The target was a DUF2508 family protein from Bacillales.

Target sequence: MFGMALKKKEAEEIIYLLKKEMDDVYEDLHDRSVEGCVKRAIEEKYSLLFSVYRRMVPATESLKYDLAIKEKRNVKKS

Starting nanobody (VHH), numbered sequentially along the chain: QLQLVESGGGLVQPGGSLRLSCAASGFTFSTYFMAWVRQPHGKGLEYIATILQSDDSKYYSDSVKGRFTISRDNAKNTLYLQMNSLKPEDTAMYYCARLRVGRSRGSSYKGQGTQVTVSS

This is the structural model for those sequences.
């Protein structure tokens, strides 16, 4: 277990960096060539980023980045 | 400059073992996901093993799971592939690859490869 105290502005900067990186990693998951063990590795990276993010923001904010919810919103119509 | 140099390939009998190495230079090895990719003669590339920044998180294709082990030594900038219970179907050129994940705008990079031939 690793712990540290953060000042408000430090926490805000970390939250920004987490969101930015989660957005970039999410785009990697939609790359058509990403399959198999590569995809699973990228999913783990996203999950790790999200696990930190969800502990730094209110639950309502974290839902925007929950991968299971984001994938459901991308379900095809037909 | 950026280099990935694979070694350790060769000719081996079915059931045998080989250990591949990949020496990395020209980038901060410890911050990148790495993979082993193979290409049988006349066929497409297959990602067979992936490892995150540390030795704790590893993923395998079904074709090699249980027989192959990916590992890394960040102090030596080296990626490894231990191949056990080798089969003729494992015959391929094996490449070490740096994976692009997250912000990276550059392309993935792979080395020149090392040939593995499994033949009775």
């Amino acid at each position: 277990m690793f712990g540290m105290a953060l000042k408000k502005k430090e926490a805000e900067e970390i939250i920004y960096l987490l969101k930015k990186e989660m957005d970039d990693v999410y785009e990697d998951l939609h790359d058509r060539s990403v399959e198999g063990c590569v995809k699973r590795a990228i999913e783990e990276k996203y999950s790790l980023l999200f696990s930190v993010y969800r502990r730094m923001v209110p639950a309502t904010e974290s839902l925007k980045y929950d991968l299971a919810i984001k994938e459901k919103r991308n379900v095809k119509k037909s | 400059q950026l280099q990935l140099v694979e070694s350790g390939g060769g000719l081996v009998q079915p059931g045998g073992s080989l250990r591949l190495s990949c020496a990395a230079s020209g980038f901060t090895f410890s911050t990148y996901f790495m993979a082993w990719v193979r290409q049988p003669h006349g066929k497409g590339l297959e990602y067979i093993a992936t490892i995150l920044q540390s030795d704790d998180s590893k993923y395998y294709s079904d074709s090699v799971k249980g027989r192959f082990t990916i590992s890394r030594d960040n102090a030596k900038n080296t990626l490894y592939l231990q191949m056990n219970s080798l089969k003729p179907e494992d015959t391929a050129m094996y490449y070490c690859a740096r994976l692009r994940v997250g912000r990276s705008r550059g392309s993935s990079y792979k080395g020149q490869g090392t040939q593995v031939t499994v033949s009775s």

All structures and binding outcomes here were computed, and none was measured experimentally.

## Candidate 1: L52V+Y59S

For predicted binding, L52V+Y59S was strongly detrimental. The binder's Leu52 had rested against target Ala41 and Glu44, while Tyr59 had covered Cys37, Arg40, Ala41 and Glu44 along a target helix and hydrogen-bonded to Glu44. The variant could not be placed reliably. Shrinking both side chains plausibly removed too much packing, and the starting design remained the template, the best design so far.

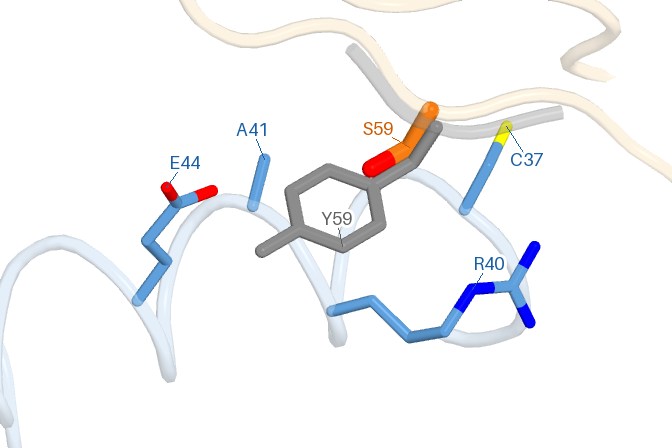
Y59S is shown with the old side chain gray, the new one orange, and target Cys37, Arg40, Ala41 and Glu44 blue. The close-ups each come from a single predicted structure, whose polar contacts are dashed; only those that persist from model to model count as bonds in the text.

## Candidate 2: Y59K+G102Y

With Y59K+G102Y introduced, predicted affinity fell sharply. A flexible cation replaced the Tyr59 ring near target Arg40, and a bulky ring was added at Gly102, whose backbone had hydrogen-bonded to target Asp28. Repulsion or crowding was conceivable, but no dependable bound structure emerged.

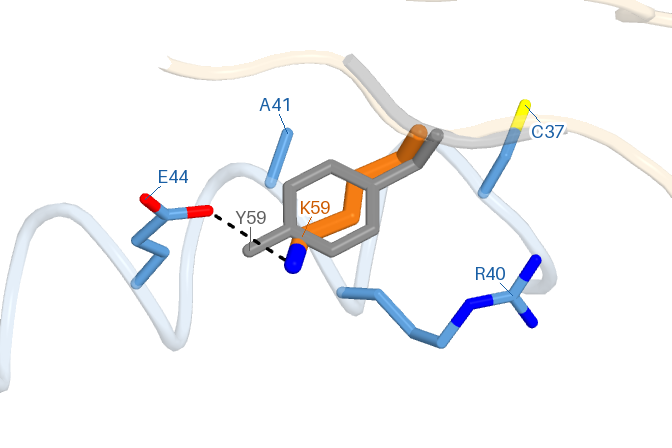
Y59K is shown beside target Cys37, Arg40, Ala41 and Glu44.

## Candidate 3: Y59W+G102F

Y59W+G102F made the nanobody bind far worse in the prediction. Position 59 stayed aromatic but lost its hydroxyl, and Gly102 again gained a ring near target Asp28. The binding geometry was uncertain, and neither edit could be blamed alone.

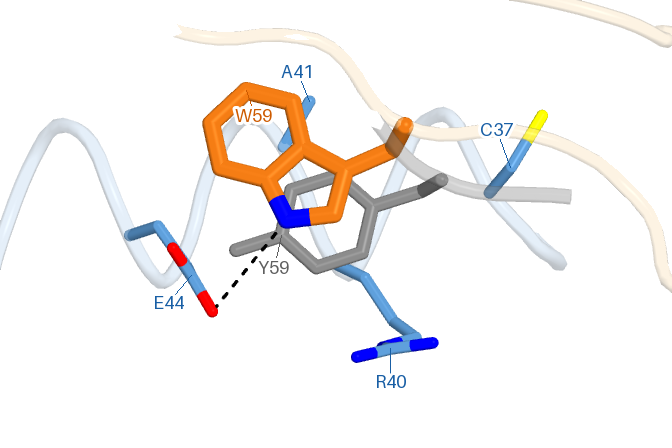
Y59W is shown beside target Cys37, Arg40, Ala41 and Glu44.

## Candidate 4: Y59H+S108D

After Y59H+S108D, modelled binding improved. The smaller His59 ring kept the packing against target Cys37, Arg40 and Ala41 and the hydrogen bond to Glu44, though it no longer packed against Glu44. Binder position 108 made no persistent contact before or after, so the contacts did not explain the gain. Both edits entered the template.

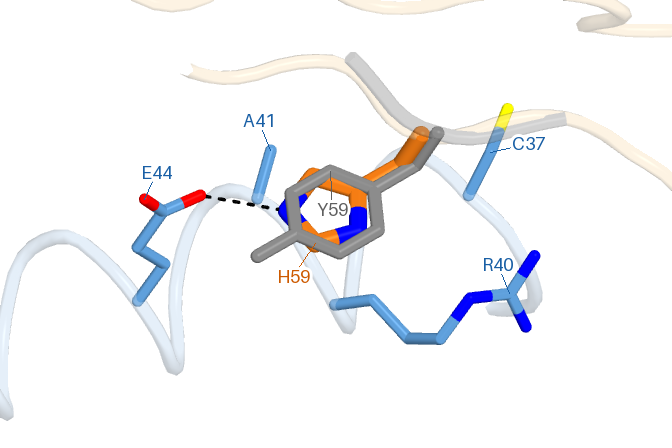
Y59H is shown beside target Cys37, Arg40, Ala41 and Glu44.

## Candidate 5: G102P

The G102P variant's computed affinity was lower than the template's, and its placement was unresolved. Proline restricts the backbone and lacks an amide hydrogen, either of which could have disturbed the backbone hydrogen bond from Gly102 to target Asp28.

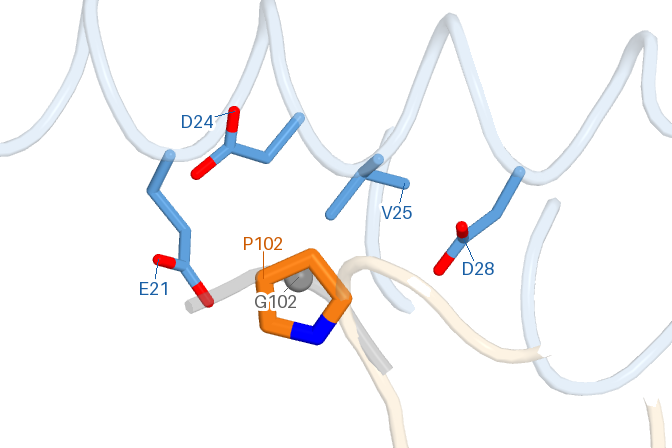
G102P is shown with target Glu21, Asp24, Val25 and Asp28.

## Candidate 6: G102K

G102K yielded a binder expected to grip the target less firmly than the template. Lysine might have seemed a match for the target's acidic Glu21, Asp24 and Asp28, yet no convincing complex resulted. Glycine's small size or backbone freedom perhaps mattered more than charge.

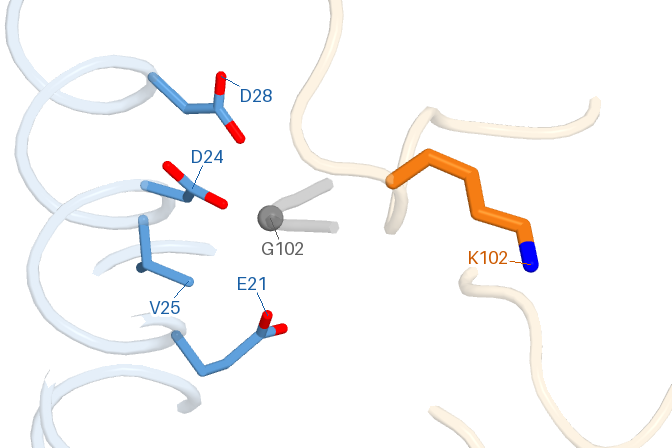
G102K is overlaid on the earlier design's pose, with target Glu21, Asp24, Val25 and Asp28.

## Candidate 7: F33R+S57K

As far as modelled binding went, F33R+S57K was highly detrimental. The binder's Phe33 had lain against target Ala41 and Lys45, and Ser57 had hydrogen-bonded to Glu44. The new contacts could not be established, but exchanging a hydrophobic ring for a positive charge beside Lys45 was a plausible cost.

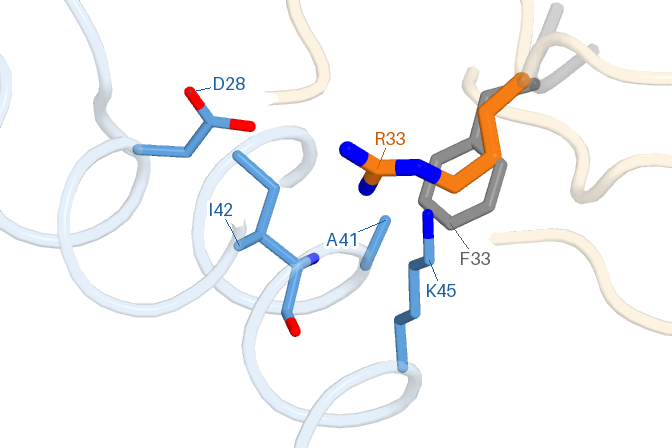
F33R is shown with target Asp28, Ala41, Ile42 and Lys45.

## Candidate 8: S57T+V101Y

Once S57T+V101Y was introduced, computed affinity fell, and the binder had no trustworthy placement. Threonine retained a hydroxyl like the one Ser57 had offered target Glu44, but added a branch. Tyrosine may have been too large where Val101 had met target Ile42, although the effects were not separated.

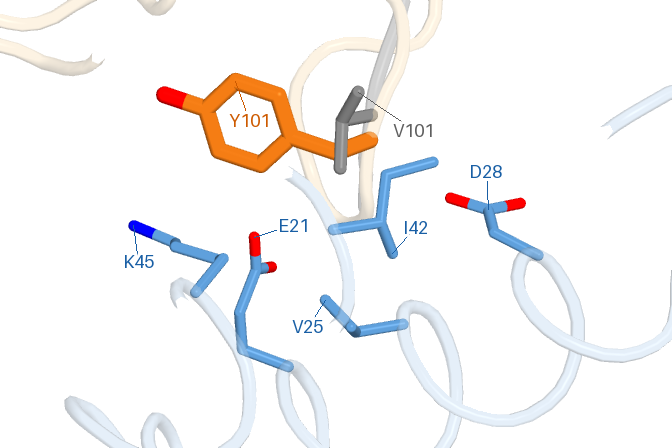
V101Y is shown with target Glu21, Val25, Asp28, Ile42 and Lys45.

## Candidate 9: S57R+H59Q

S57R+H59Q made predicted binding much worse. Both replaced binder residues had hydrogen-bonded to target Glu44. Arginine and glutamine can also donate hydrogen bonds, but these flexible side chains may have fitted poorly; there was no reliable structure to inspect.

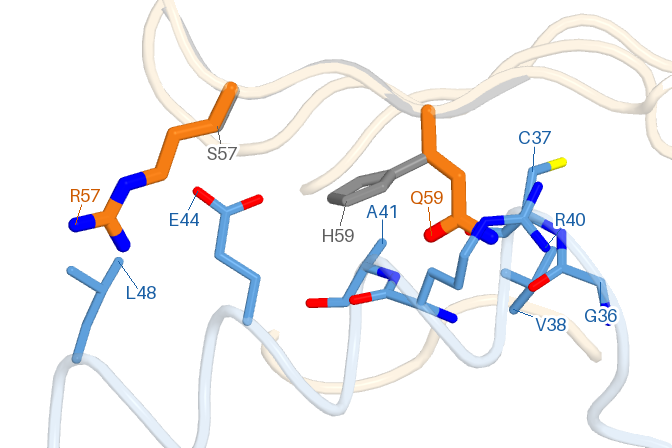
S57R+H59Q is overlaid on the earlier design's pose, with target residues including Cys37, Arg40, Glu44 and Leu48.

## Candidate 10: T50V

Following T50V, computed binding improved. Thr50 had touched target Cys37 and Ala41, and Val50 kept these contacts while adding Val38. Replacing a hydroxyl with a methyl preserved the shape and probably suited this nonpolar patch better. Val50 was carried into the template.

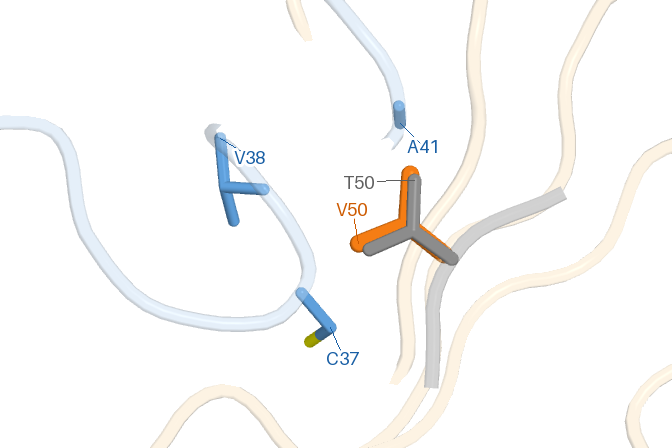
T50V is shown against target Cys37, Val38 and Ala41.

## Candidate 11: V50T+S104T

The V50T+S104T variant's predicted affinity was below the template's. The restored Thr50 hydrogen-bonded to the backbone of target Cys37 and touched Cys37 and Val38, but lost Ala41. Binder position 104 had no lasting contact in either form, while neighbouring Arg103 lost a backbone hydrogen bond with target Glu21. The result was consistent with a preference for valine at 50.

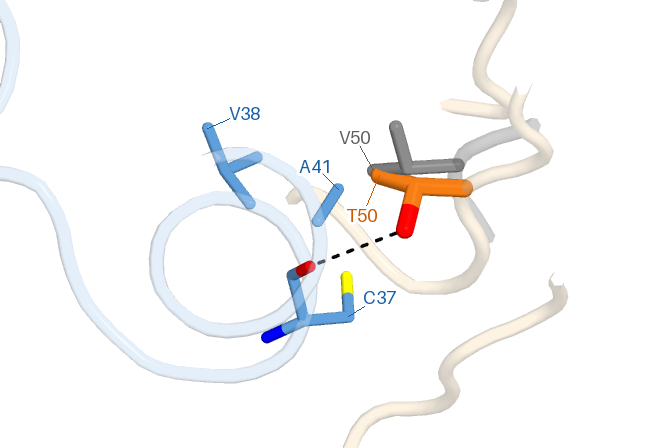
V50T is shown against target Cys37, Val38 and Ala41.

## Candidate 12: L99F+G102N

L99F+G102N gave a binder predicted to hold the target less firmly. Phe99 packed against target Val38, which Leu99 had only grazed, and Asn102 kept the backbone bond to Asp28. However, binder Arg103 lost its bond to target Glu21, suggesting that a shift in the loop outweighed the added packing.

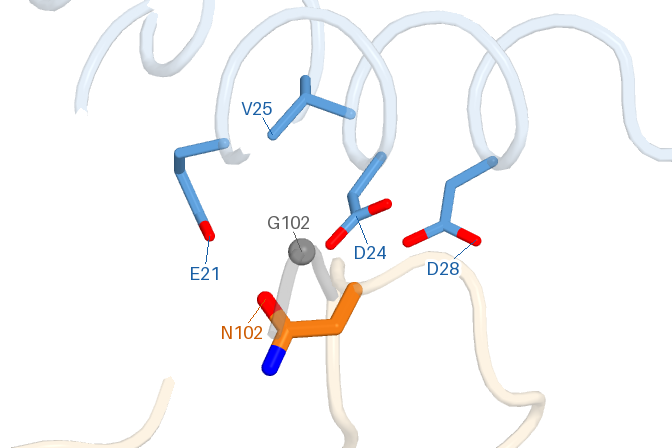
G102N is shown with target Glu21, Asp24, Val25 and Asp28.

## Candidate 13: G102E

For computed binding, G102E was detrimental. The backbone bond to target Asp28 gave way to a marginal contact, and binder Arg103 settled against Asp28 while losing its bond to Glu21. A negative charge facing this acidic surface probably displaced the loop.

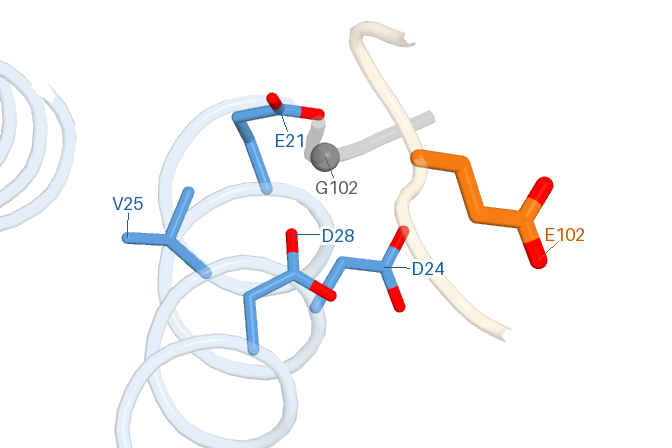
G102E is shown with target Glu21, Asp24, Val25 and Asp28.

## Candidate 14: S57R+R100N

With S57R+R100N in place, modelled affinity dropped. Arg57 lay against target Glu44 without serine's hydrogen bond. Arg100 had formed a salt bridge with target Asp28 and a backbone hydrogen bond with the like-charged Arg32, whereas Asn100 merely brushed Asp28. Binder Arg103 also lost its Glu21 bond. Any relief of repulsion apparently failed to offset these losses.

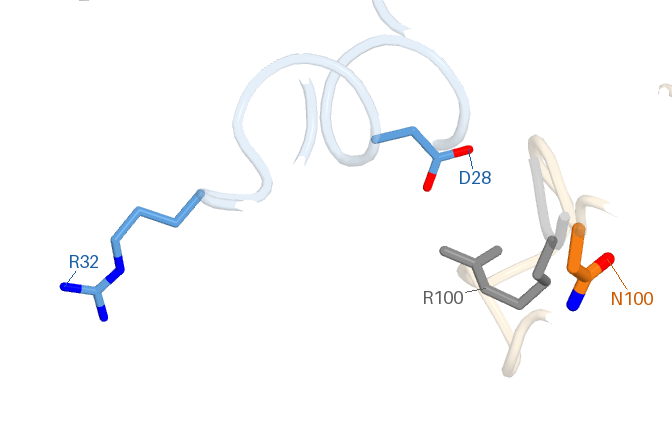
R100N is shown with target Asp28 and Arg32.

## Candidate 15: H59L+V101M

H59L+V101M made the modelled binding far worse. Leu59 still covered target Cys37, Arg40 and Ala41, and Met101 still met Ile42. But leucine could not hydrogen-bond to target Glu44, and binder Ser57 and Arg103 lost their bonds to Glu44 and Glu21, respectively. Depriving the Glu44 carboxylate of its partners was a likely penalty.

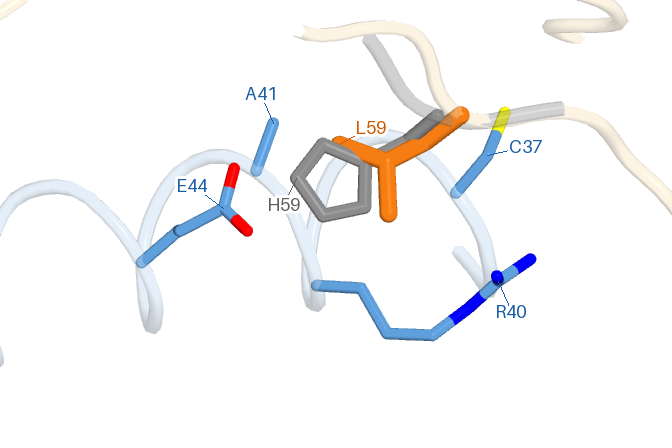
H59L is shown beside target Cys37, Arg40, Ala41 and Glu44.

## Candidate 16: Q53L

After Q53L, predicted binding remained comparable. Gln53 had only skimmed target Lys45 and Leu53 made no stable contact, so little seemed to be at stake. The template kept glutamine.

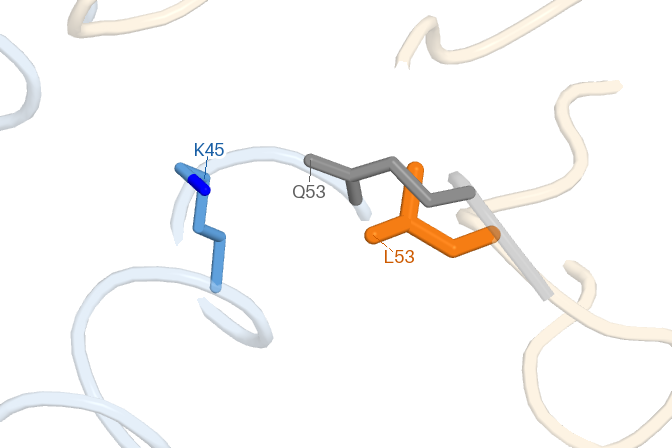
Q53L is shown with target Lys45.

## Candidate 17: S57H+H59V

The S57H+H59V variant's computed affinity was higher than the template's. Val59 kept the packing against target Cys37, Arg40 and Ala41 but gave up Glu44. His57 hydrogen-bonded to Glu44 and packed against both it and Leu48, while binder Gln53 gained a hydrogen bond to target Lys45. Comparison with candidate 15 suggested that a nonpolar residue at 59 was acceptable when position 57 still satisfied Glu44. Both edits were kept.

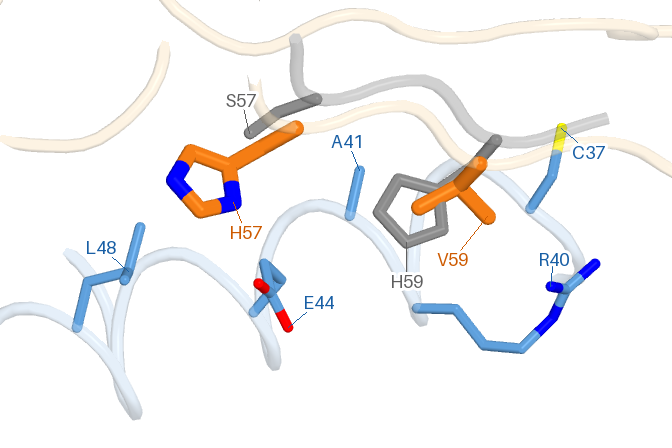
S57H+H59V is shown with target Cys37, Arg40, Ala41, Glu44 and Leu48.

## Candidate 18: H57I+L99Q

H57I+L99Q produced a binder expected to grip far less firmly than the template. Ile57 touched target Glu44 but could not hydrogen-bond to it, and no longer reached Leu48. Leu99 had packed against target Val38 in this template, whereas polar Gln99 only grazed Val38 and Arg32. Binder Gln53 also lost its Lys45 bond, and Arg103 its bond and packing with Glu21, so the cost was probably spread across the interface.

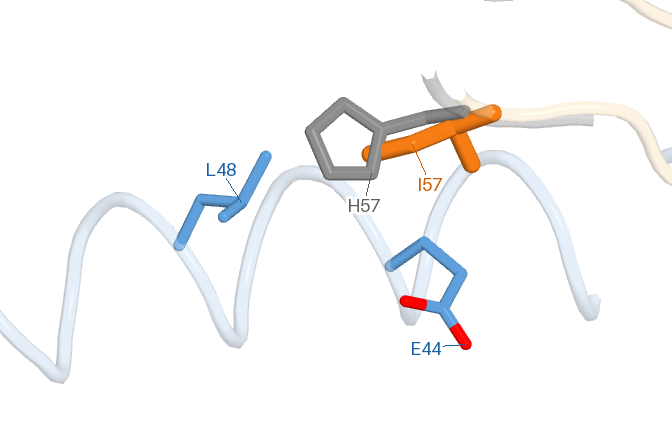
H57I is shown with target Glu44 and Leu48.

## What the target favored

The best design was candidate 17, carrying T50V+S57H+Y59V+S108D relative to the start. Its predicted binding was far better than the starting design's, with moderate confidence in the modelled interface.

Final sequence: QLQLVESGGGLVQPGGSLRLSCAASGFTFSTYFMAWVRQPHGKGLEYIAVILQSDDHKVYSDSVKGRFTISRDNAKNTLYLQMNSLKPEDTAMYYCARLRVGRSRGSDYKGQGTQVTVSS

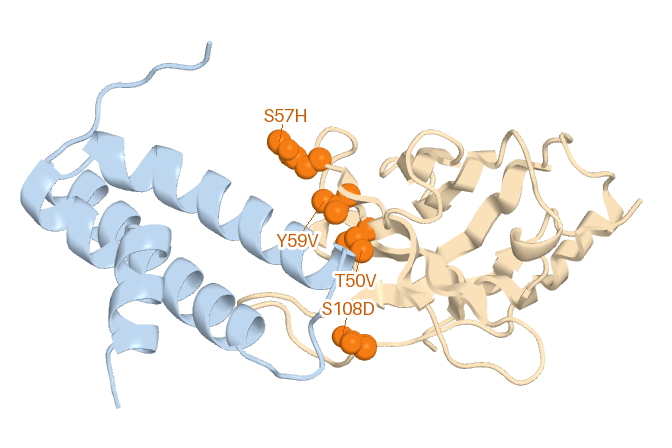
The final complex is shown with the target pale blue, the binder pale orange, and side chains that differ from the start as orange spheres.

The predictions favored hydrophobic packing along the target helix from Cys37 to Lys45, supplied by the binder's aromatic Phe33 and Tyr47 and aliphatic Val50, Leu52, Val59, Leu99 and Val101. Only the gain from Val50 was isolated by a single edit. They also favored a hydrogen-bond donor for target Glu44, best provided by His57 alongside a compact Val59. Gln53 bonded to target Lys45 in the final design, although it had been replaceable earlier.

On the target's acidic surface, the favored binder kept positive Arg100 and small, flexible Gly102 against Asp28, with the Arg103 backbone bonded to Glu21. Proline, lysine and glutamate at 102 each lowered predicted affinity. Evidence from paired edits, which was less certain, argued against long cationic side chains at 33, 57 or 59, larger residues at 101, and changes that left Glu44 without a hydrogen-bond partner.